# Fitting a nanobody to a helical patch with a polar rim

How do you cover a greasy patch without stranding the polar groups around it? Our site, on a DUF6291 domain-containing protein from Alistipes, is mostly helical, with methionine, leucine and alanine lying near acidic, basic and amide side chains. A binder that displaces water here must offer something in return.

The target sequence is: MSTPKADAKERNGFTFFRSFRDAVEMTDRDDQLVLYKAIANYALDGVEPDVSALGALGRLCWTAIRPNIKSGIIRYRN

Our starting binder, a 125-residue nanobody, is: QVQLVESGGGSVQAGGSLRLSCAASGSTSSIKFVGWFRQAPGKEREGVAALKWSTGRTYYADSVKGRFTVSLDNAKNTVYLQMNSLKPEDTALYYCAAFAPDPDSSDPNLYTVYWGQGTQVTVSA

Co-folded model of the target and the binder:
């Protein structure tokens, strides 16, 4: 678990783009569960997923979508 | 924009081989990843293999590792899936998907996914 920033305003929402879902749907059910949680936890709380829990295609999926999610976090903080 | 056309499907006996092609056209220089997907009737869709366009690095589902090989012919903008030691469980509609930057977005990190229509693979016992 990462250390949350206790004095920052909690983010109430974020844009979940269709491409996130399309990418996640490349993966099996177990990876999809990890990835859907990872999208929400990273976008809302800055918590990185445990990528070792993902298979090879799951890790590729995360690599594809994470940069856009990070851009959204950066815009929110500014 | 990217268009994808799969080909190379067909019927083969168990133990046989097939090579699928995914020919890309349009804005192919923008492609970041290409993945192979399959779906059998009544089953969940699953990813099979993928290739990172810029590096050629390949990724495989555990169920096909060692039997399937994905490769890229840059000159033809075509991704191949070589399927060896085929099993009846490999029977499915196979299709490819390309990840490329969304042309309608100013964020270069936002991708969109382009899908092919698929090619049928049938493996008989």
């Amino acid at each position: 678990m990462s250390t949350p920033k206790a004095d920052a305003k909690e983010r109430n929402g974020f844009t979940f783009f269709r491409s996130f879902r399309d990418a996640v749907e490349m993966t099996d059910r177990d990876d999809q569960l990890v990835l859907y949680k990872a999208i929400a936890n990273y976008a809302l709380d800055g918590v990185e997923p445990d990528v070792s829990a993902l298979g090879a295609l799951g890790r590729l999926c995360w690599t594809a979508i994470r940069p856009n999610i990070k851009s959204g976090i950066i815009r929110y903080r500014n | 924009q990217v268009q994808l056309v799969e080909s190379g499907g067909g019927s083969v006996q168990a133990g046989g081989s097939l090579r699928l092609s995914c020919a890309a056209s349009g804005s192919t220089s923008s492609i970041k990843f290409v993945g192979w997907f399959r779906q059998a009737p009544g089953k969940e869709r699953e990813g099979v293999a993928a290739l990172k366009w810029s590096t050629g690095r390949t990724y495989y589902a555990d169920s096909v590792k060692g039997r399937f090989t994905v490769s890229l012919d840059n000159a033809k903008n075509t991704v191949y899936l070589q399927m060896n030691s085929l099993k009846p469980e490999d029977t499915a509609l196979y299709y490819c998907a390309a990840f490329a930057p969304d042309p309608d977005s100013s964020d270069p990190n936002l991708y969109t996914v382009y899908w092919g229509q698929g090619t049928q693979v049938t493996v008989s016992a």

Every structure and outcome here is computed, and none has been measured. Numbering runs sequentially along each chain, without an antibody scheme. Each step mutates the best design so far, which I call the baseline.

## Asp107Glu + Tyr111Leu

We begin in the binder's CDR3 loop. Asp107 hydrogen-bonds to target Asn68 and forms a salt bridge with Arg75. Binder Tyr111 rests on target Ala64 and makes a backbone hydrogen bond to Ser19.

Predicted affinity after these mutations stands above that of the starting design, so both go forward. Glu107 keeps the salt bridge and trades the Asn68 bond for contact with target Phe17, while Leu111 retains the tyrosine's contacts. The longer acid may help, but we cannot separate the two effects.

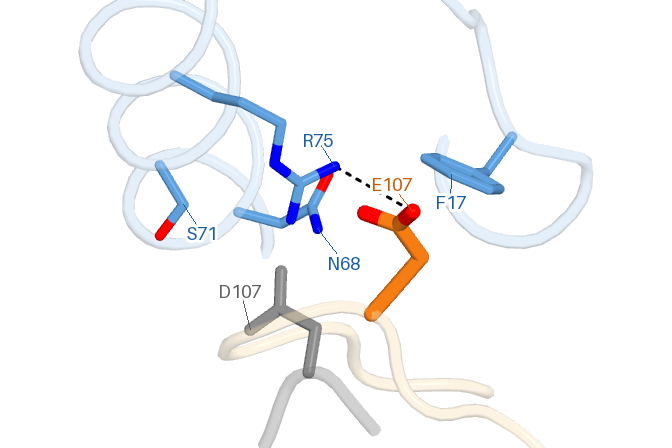
Asp107Glu, with the old side chain gray, the new one orange, and target Phe17, Asn68, Ser71 and Arg75 blue. Here and below, any dashes link polar atoms that lie close in one sampled model; only those that persist from model to model count as bonds in the text.

## Glu107Gly + Leu110Tyr

Now we remove that glutamate side chain and enlarge binder Leu110, which lies against target Phe17 and Asn68.

Here's my read on the prediction: probably a large loss in affinity. Gly107 has no lasting contact, and Tyr110 keeps only Phe17. Losing the salt bridge could hurt, as could fitting a ring into a leucine's space.

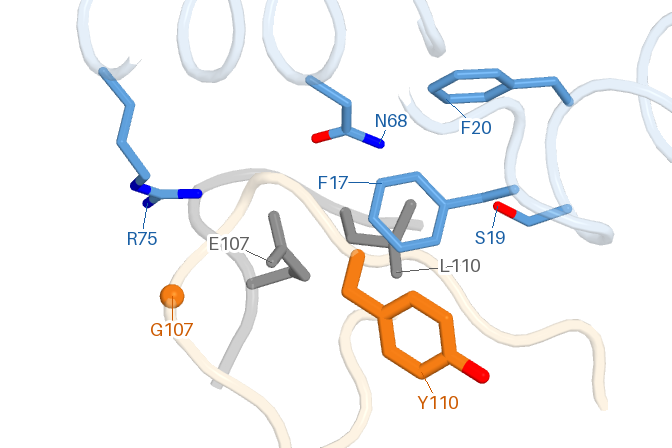
Glu107Gly + Leu110Tyr beside target Phe17, Asn68 and Arg75.

## Ser105Gly + Leu110Tyr

The same Leu110 mutation now accompanies one at CDR3 Ser105, which has no steady target partner.

Bearing this pair, the binder is predicted to bind much less strongly. Gly105 stays unengaged, while Tyr110 touches target Phe17, Phe20 and Asn68, so contacts alone don't explain the loss. I suspect the recurring tyrosine, though glycine may also loosen the loop.

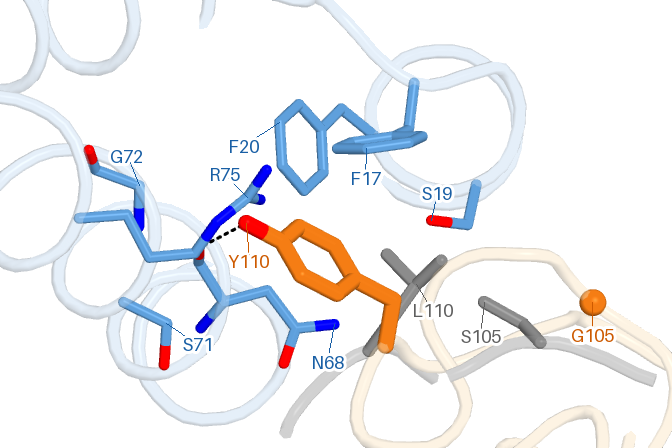
Ser105Gly + Leu110Tyr near target Phe17, Phe20 and Asn68.

## Tyr59Phe + Leu110Phe

Binder Tyr59, in CDR2, leans on target Ala56 and Leu60. It loses its hydroxyl, while Leu110, beside target Phe17 and Asn68, becomes aromatic.

Once these mutations are made, the modelled interaction is severely undermined. No reliable binding arrangement emerges, leaving no contacts to interpret.

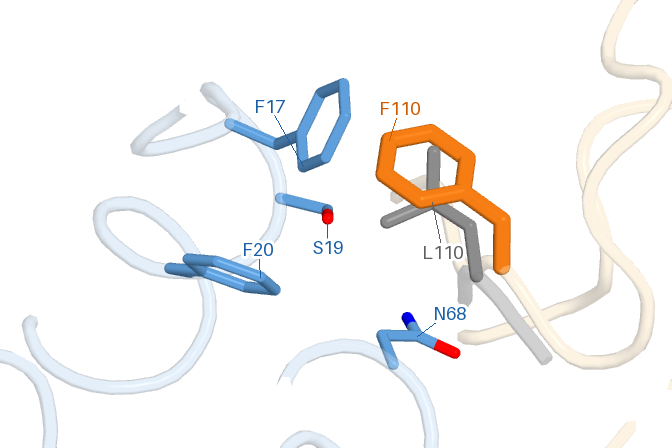
Leu110Phe with target Phe17, Ser19, Phe20 and Asn68.

## Asn109Asp + Val113Thr

In CDR3, Asn109 touches target Pro67 and hydrogen-bonds to Ser71. Binder Val113 sits against target Asp22.

This variant is predicted to be strongly affinity-enhancing, and it becomes the baseline. Thr113 keeps the Asp22 contact and adds a hydrogen bond, while Asp109 switches to a backbone hydrogen bond with target Asn68. Elsewhere, binder Lys52 reaches target Leu60 and binder Tyr59 reaches Leu57, although binder Gly47 loses its backbone bond to target Met26 and binder Arg45 nears the like-charged target Arg21. Threonine plausibly suits an acidic neighbor by offering valine's shape with a hydroxyl, but either mutation could drive the gain.

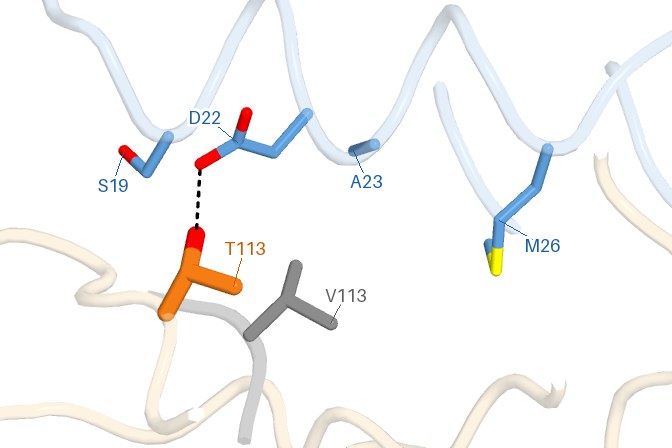
Val113Thr among target Ser19, Asp22, Ala23 and Met26.

## Gly35Glu + Thr112Leu

Gly35 in CDR1 just grazes target Met26, and Thr112 in CDR3 grazes target Ser19.

Computed binding is far worse than the baseline's. Glu35 presses against Met26 and Leu112 stays marginal. The binder shifts, and its Arg45 loses a salt bridge to target Glu25. There may be little room for a long, charged side chain at position 35.

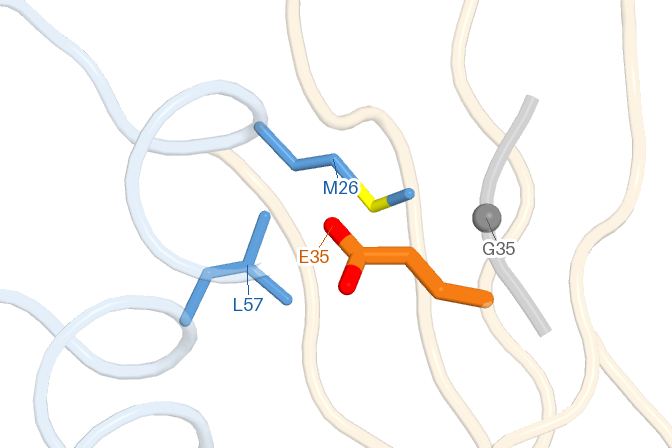
Gly35Glu beside target Met26 and Leu57.

## Gly35Arg + Tyr59Asp

This step puts a positive charge at binder Gly35, next to target Met26, and a negative one at Tyr59, which now covers target Ala56, Leu57 and Leu60.

Predicted affinity stands far below the baseline's, and the binder finds no convincing placement. Both charges would face nonpolar surface, a plausible source of trouble.

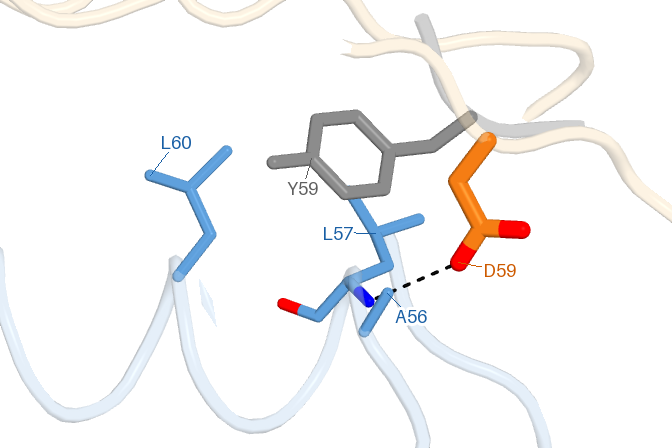
Tyr59Asp with target Ala56, Leu57 and Leu60.

## Tyr59Trp + Thr113Met

Here binder Tyr59 grows a larger ring over the same patch, and Thr113 gives up its hydroxyl beside target Asp22.

My read on this prediction is probably a steep loss in affinity. The binder shifts, Trp59 misses target Leu57, and Met113 touches Asp22 without a hydrogen bond. Extra bulk apparently cannot replace those interactions.

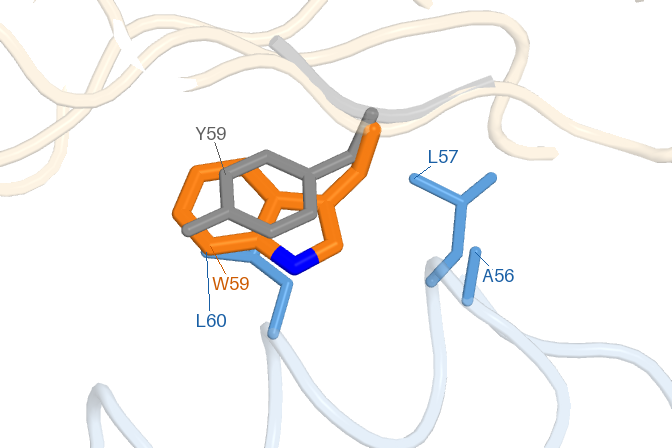
Tyr59Trp by target Ala56, Leu57 and Leu60, with the old binder overlaid on the new pose.

## Arg57Leu + Phe99Leu

Binder Arg57, in CDR2, only brushes target Ala56, whereas CDR3 Phe99 lies across target Asp22, Ala23 and Met26.

With both leucines, the binder is expected to hold the target far less strongly. Its new Leu57 makes no stable contact, and Leu99 merely skims target Ala64. Binder Trp115 also leaves target Asp22. Losing the phenylalanine's broad face seems the likelier cause.

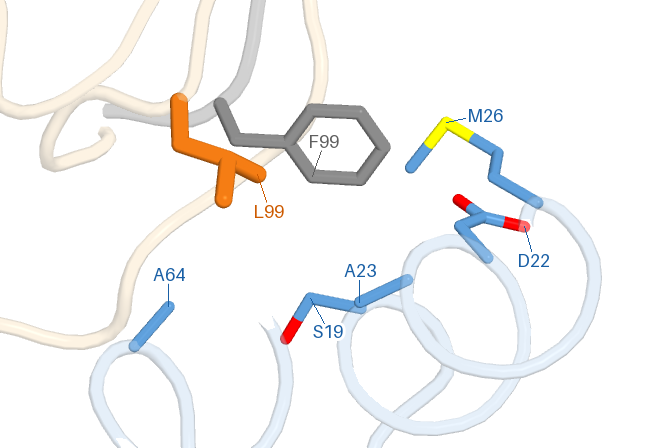
Phe99Leu amid target Asp22, Ala23, Met26 and Ala64.

## Phe33Tyr + Gly35Arg

In CDR1, Phe33 spans target Met26, Leu60 and Ala64, while Gly35 sits at the edge of Met26.

Once both are changed, the predicted interaction is badly weakened, with no trustworthy structure to inspect. A hydroxyl and a charge may be costly in such oily surroundings.

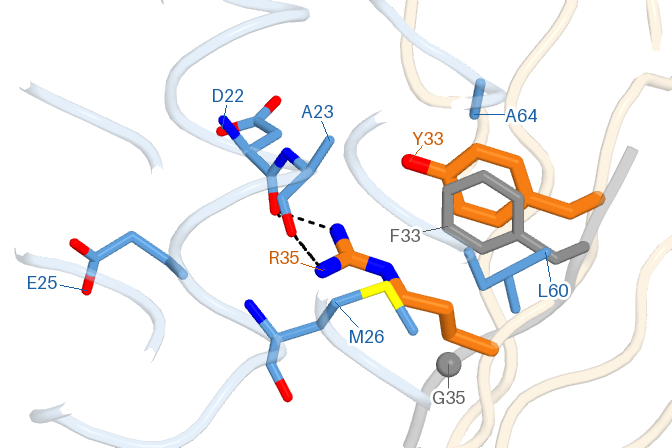
Phe33Tyr + Gly35Arg with target Met26, Leu60 and Ala64.

## Tyr59Phe + Phe99Gln

We return to two binder rings: Tyr59 on target Ala56, Leu57 and Leu60, and Phe99 on target Asp22, Ala23 and Met26.

The variant is computed to be sharply affinity-lowering. It docks differently, with Phe59 taking Phe99's former patch and Gln99 scarcely reaching target Met26 and Leu57. Phe99 may help fix the orientation, although the missing tyrosine hydroxyl could matter too.

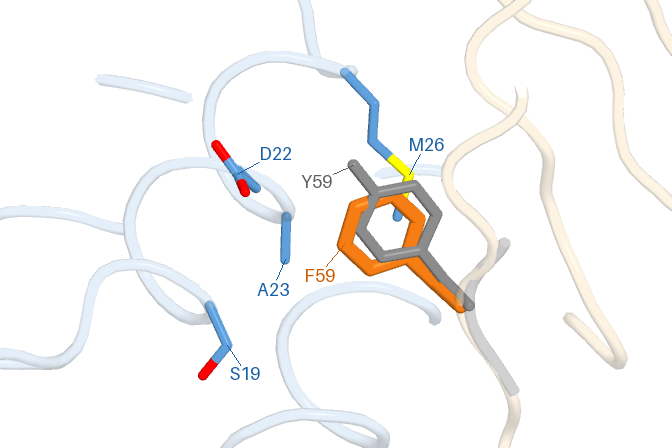
Tyr59Phe near target Asp22, Ala23 and Met26, with the old binder overlaid on the new pose.

## Gly35Ser + Leu110Val

Binder Gly35 gains a small side chain beside target Met26, and Leu110 shortens against target Phe17 and Asn68.

Predicted binding is about on par with the baseline, which we keep. Ser35 settles against Met26, and Val110 retains Phe17 alone. Unless opposing effects cancel, both positions seem to tolerate compact replacements.

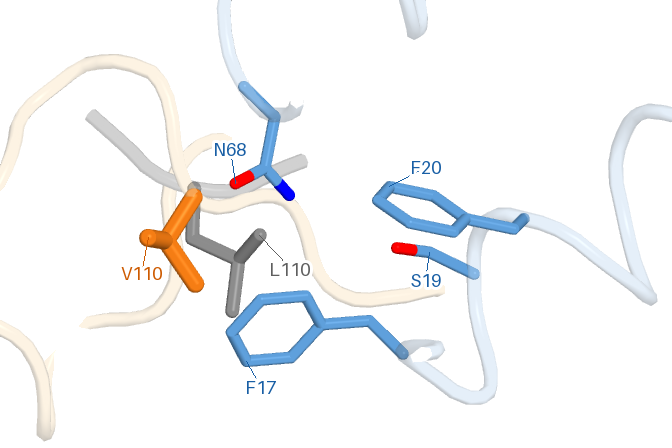
Leu110Val beside target Phe17, Ser19, Phe20 and Asn68.

## Phe33Trp + Tyr59Glu

Binder Phe33 and Tyr59 share target Leu60, the former also meeting Met26 and Ala64, the latter Ala56 and Leu57.

Modelled affinity after this pair falls far below the baseline's. Trp33 holds only Ala64, and Glu59 loses target Leu57. Poorer coverage of the hydrophobic patch is a reasonable explanation.

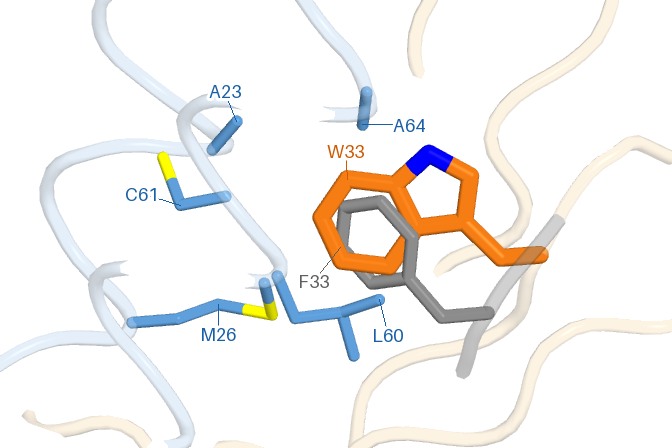
Phe33Trp among target Met26, Leu60 and Ala64.

## Lys32Phe + Thr112Val

Lys32 in CDR1 has no consistent target contact, and binder Thr112 only brushes target Ser19.

Here's my read: probably a gain in predicted affinity, and both mutations join the baseline. Phe32 covers target Leu60, Thr63 and Ala64, while Val112 remains peripheral. Hydrogen bonds to target Asn68 pass from binder Asp109 and Leu111 to Glu107 and Pro108, and binder Gly47 gains a backbone bond with target Glu25. Extending the hydrophobic contact is an appealing explanation, though the phenylalanine is never tested alone.

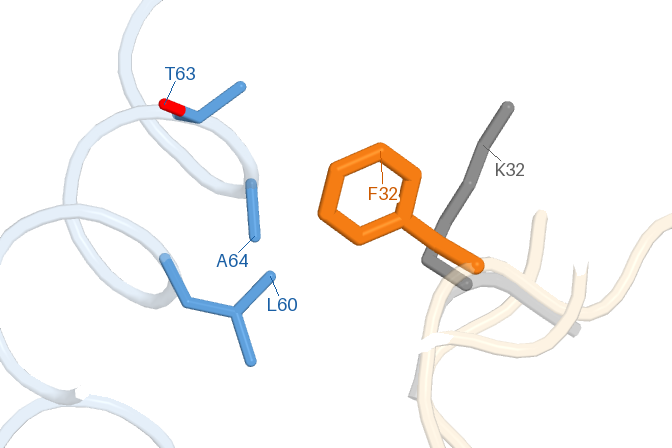
Lys32Phe beside target Leu60, Thr63 and Ala64.

## Ala50Met + Asp109Val

Ala50 in CDR2 lightly meets target Met26, Leu57 and Leu60. Binder Asp109 now rests on target Pro67 and hydrogen-bonds to Ser71.

Carrying these mutations, the binder is predicted to bind much more weakly. Met50 contacts target Met26 and Leu57, and Val109 contacts target Pro67 and Asn68. However, binder Phe32 and Lys52 lose target Leu60, and binder Pro108 loses its Asn68 bond. The methionine may crowd its neighbors away.

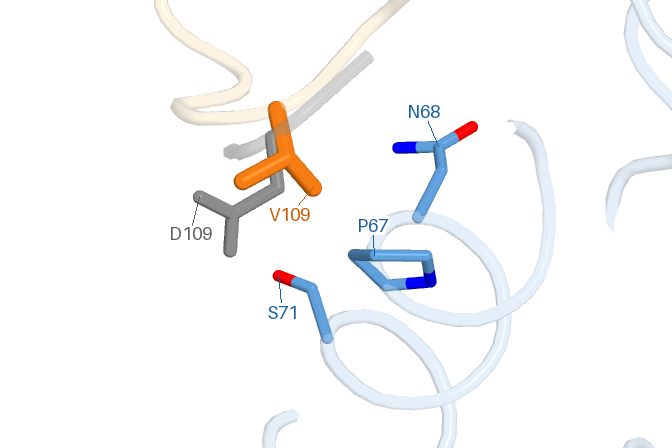
Asp109Val with target Pro67, Asn68 and Ser71.

## Phe33Trp + Tyr59Ser

Binder Phe33 grows and Tyr59 shrinks around their shared partner, target Leu60.

Once this is done, the computed interaction is greatly undermined. Trp33 loses target Ala64, while Ser59 and binder Phe32 both lose Leu60. In neither appearance does tryptophan reproduce Phe33's coverage, suggesting a poorer shape match.

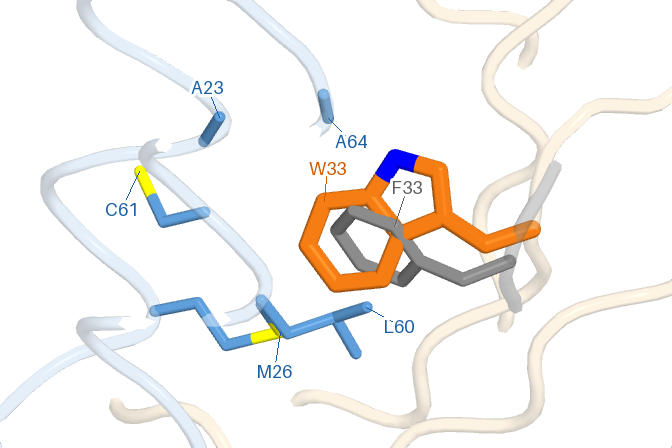
Phe33Trp near target Met26, Leu60 and Ala64.

## Arg57Leu + Asp109Leu

Binder Arg57 skims target Ala56, and binder Asp109 engages target Pro67 and Ser71.

This variant is predicted to be roughly affinity-preserving, and the baseline stays. Binder Leu57 has no steady partner, and Leu109 keeps Pro67 without the hydrogen bond. Both positions look permissive, which points toward Phe99Leu and Ala50Met as the costly mutations in the earlier pairings.

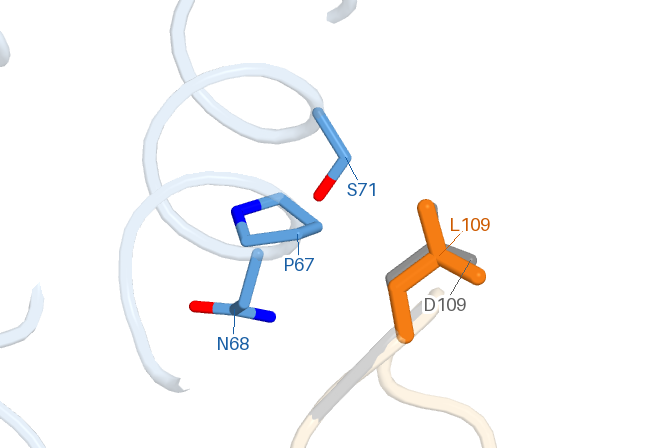
Asp109Leu with target Pro67, Asn68 and Ser71.

## Gly35Glu + Leu111Tyr

Binder Gly35 takes an acid next to target Met26. Leu111, touching target Ala64 and backbone-bonded to Ser19, reverts to tyrosine.

Expected binding is far worse than the baseline's. Tyr111 keeps those contacts, but as Glu35 meets Met26, binder Phe37 and Gly47 lose target Glu25 and binder Phe33 loses Ala64. Glutamate is again my main suspect, though the reversion may contribute.

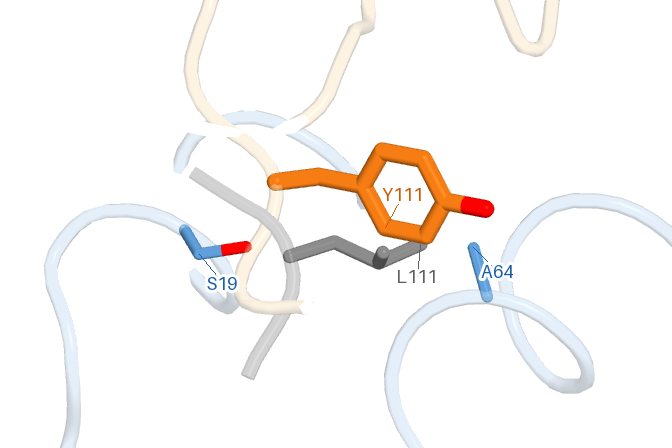
Leu111Tyr beside target Ser19 and Ala64.

## Gly35Arg + Thr113Ser

Binder Gly35, bordering target Met26, becomes arginine, and Thr113, hydrogen-bonded to target Asp22, loses its methyl group.

Predicted affinity stands far below the baseline's. Ser113 still bonds to Asp22, and Arg35 even bonds to the Met26 backbone, pairs with target Asp28 and touches target Leu57. Yet binder Phe32, Phe33 and Phe37 each lose some contact. The arginine's new interactions probably come at the expense of aromatic packing.

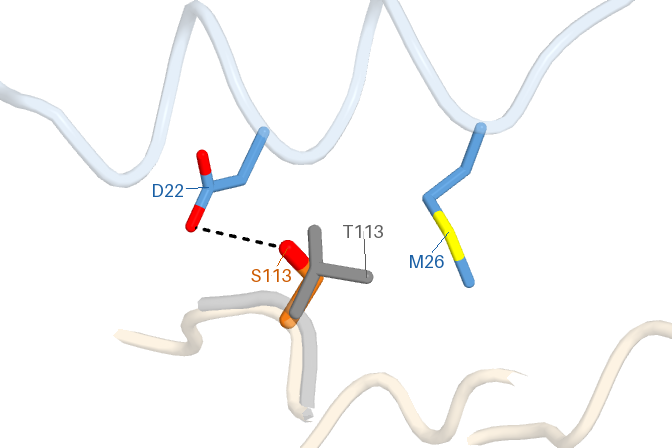
Thr113Ser by target Asp22 and Met26, with the old binder overlaid on the new pose.

## What this target wants

The best design carries Lys32Phe + Asp107Glu + Asn109Asp + Tyr111Leu + Thr112Val + Val113Thr. It is predicted to bind far better than the start, with a confidently modelled interface.

Its sequence is: QVQLVESGGGSVQAGGSLRLSCAASGSTSSIFFVGWFRQAPGKEREGVAALKWSTGRTYYADSVKGRFTVSLDNAKNTVYLQMNSLKPEDTALYYCAAFAPDPDSSEPDLLVTYWGQGTQVTVSA

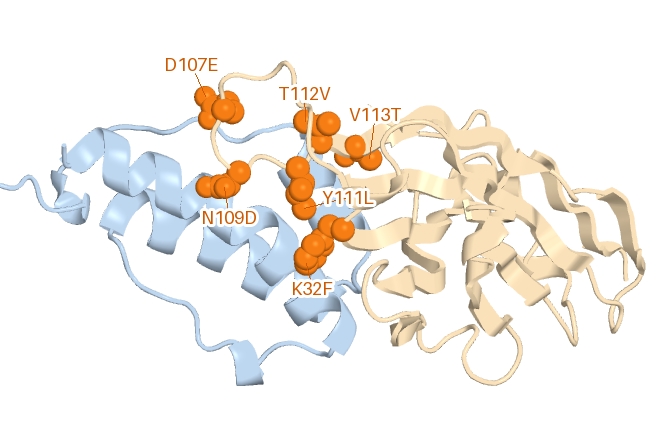
The final complex, with the target pale blue, the binder pale orange and the side chains that differ from the start as orange spheres.

Because mutations come in pairs, lessons about single positions are inferences. The predictions favor an aromatic core: binder Phe32, Phe33 and Tyr59 around target Leu60, binder Phe37 on target Glu25 and Met26, and binder Phe99 on target Asp22 and Ala23. They also favor aliphatic side chains at binder positions 110 and 111, against target Phe17 and Ala64.

At the rim, they favor matched polar partners: binder Glu107 for target Arg75 and Asn68, a small hydroxyl-bearing residue at 113 for target Asp22, and framework Arg45 for target Asp22 and Glu25. Binder positions 57 and 109 appear more forgiving.

The predictions argue against long, charged residues at binder position 35, bulk at 50, rings at 110, and replacing the aromatics at 33, 59 or 99. The favored binder extends its cover of the greasy patch without displacing the rings already there.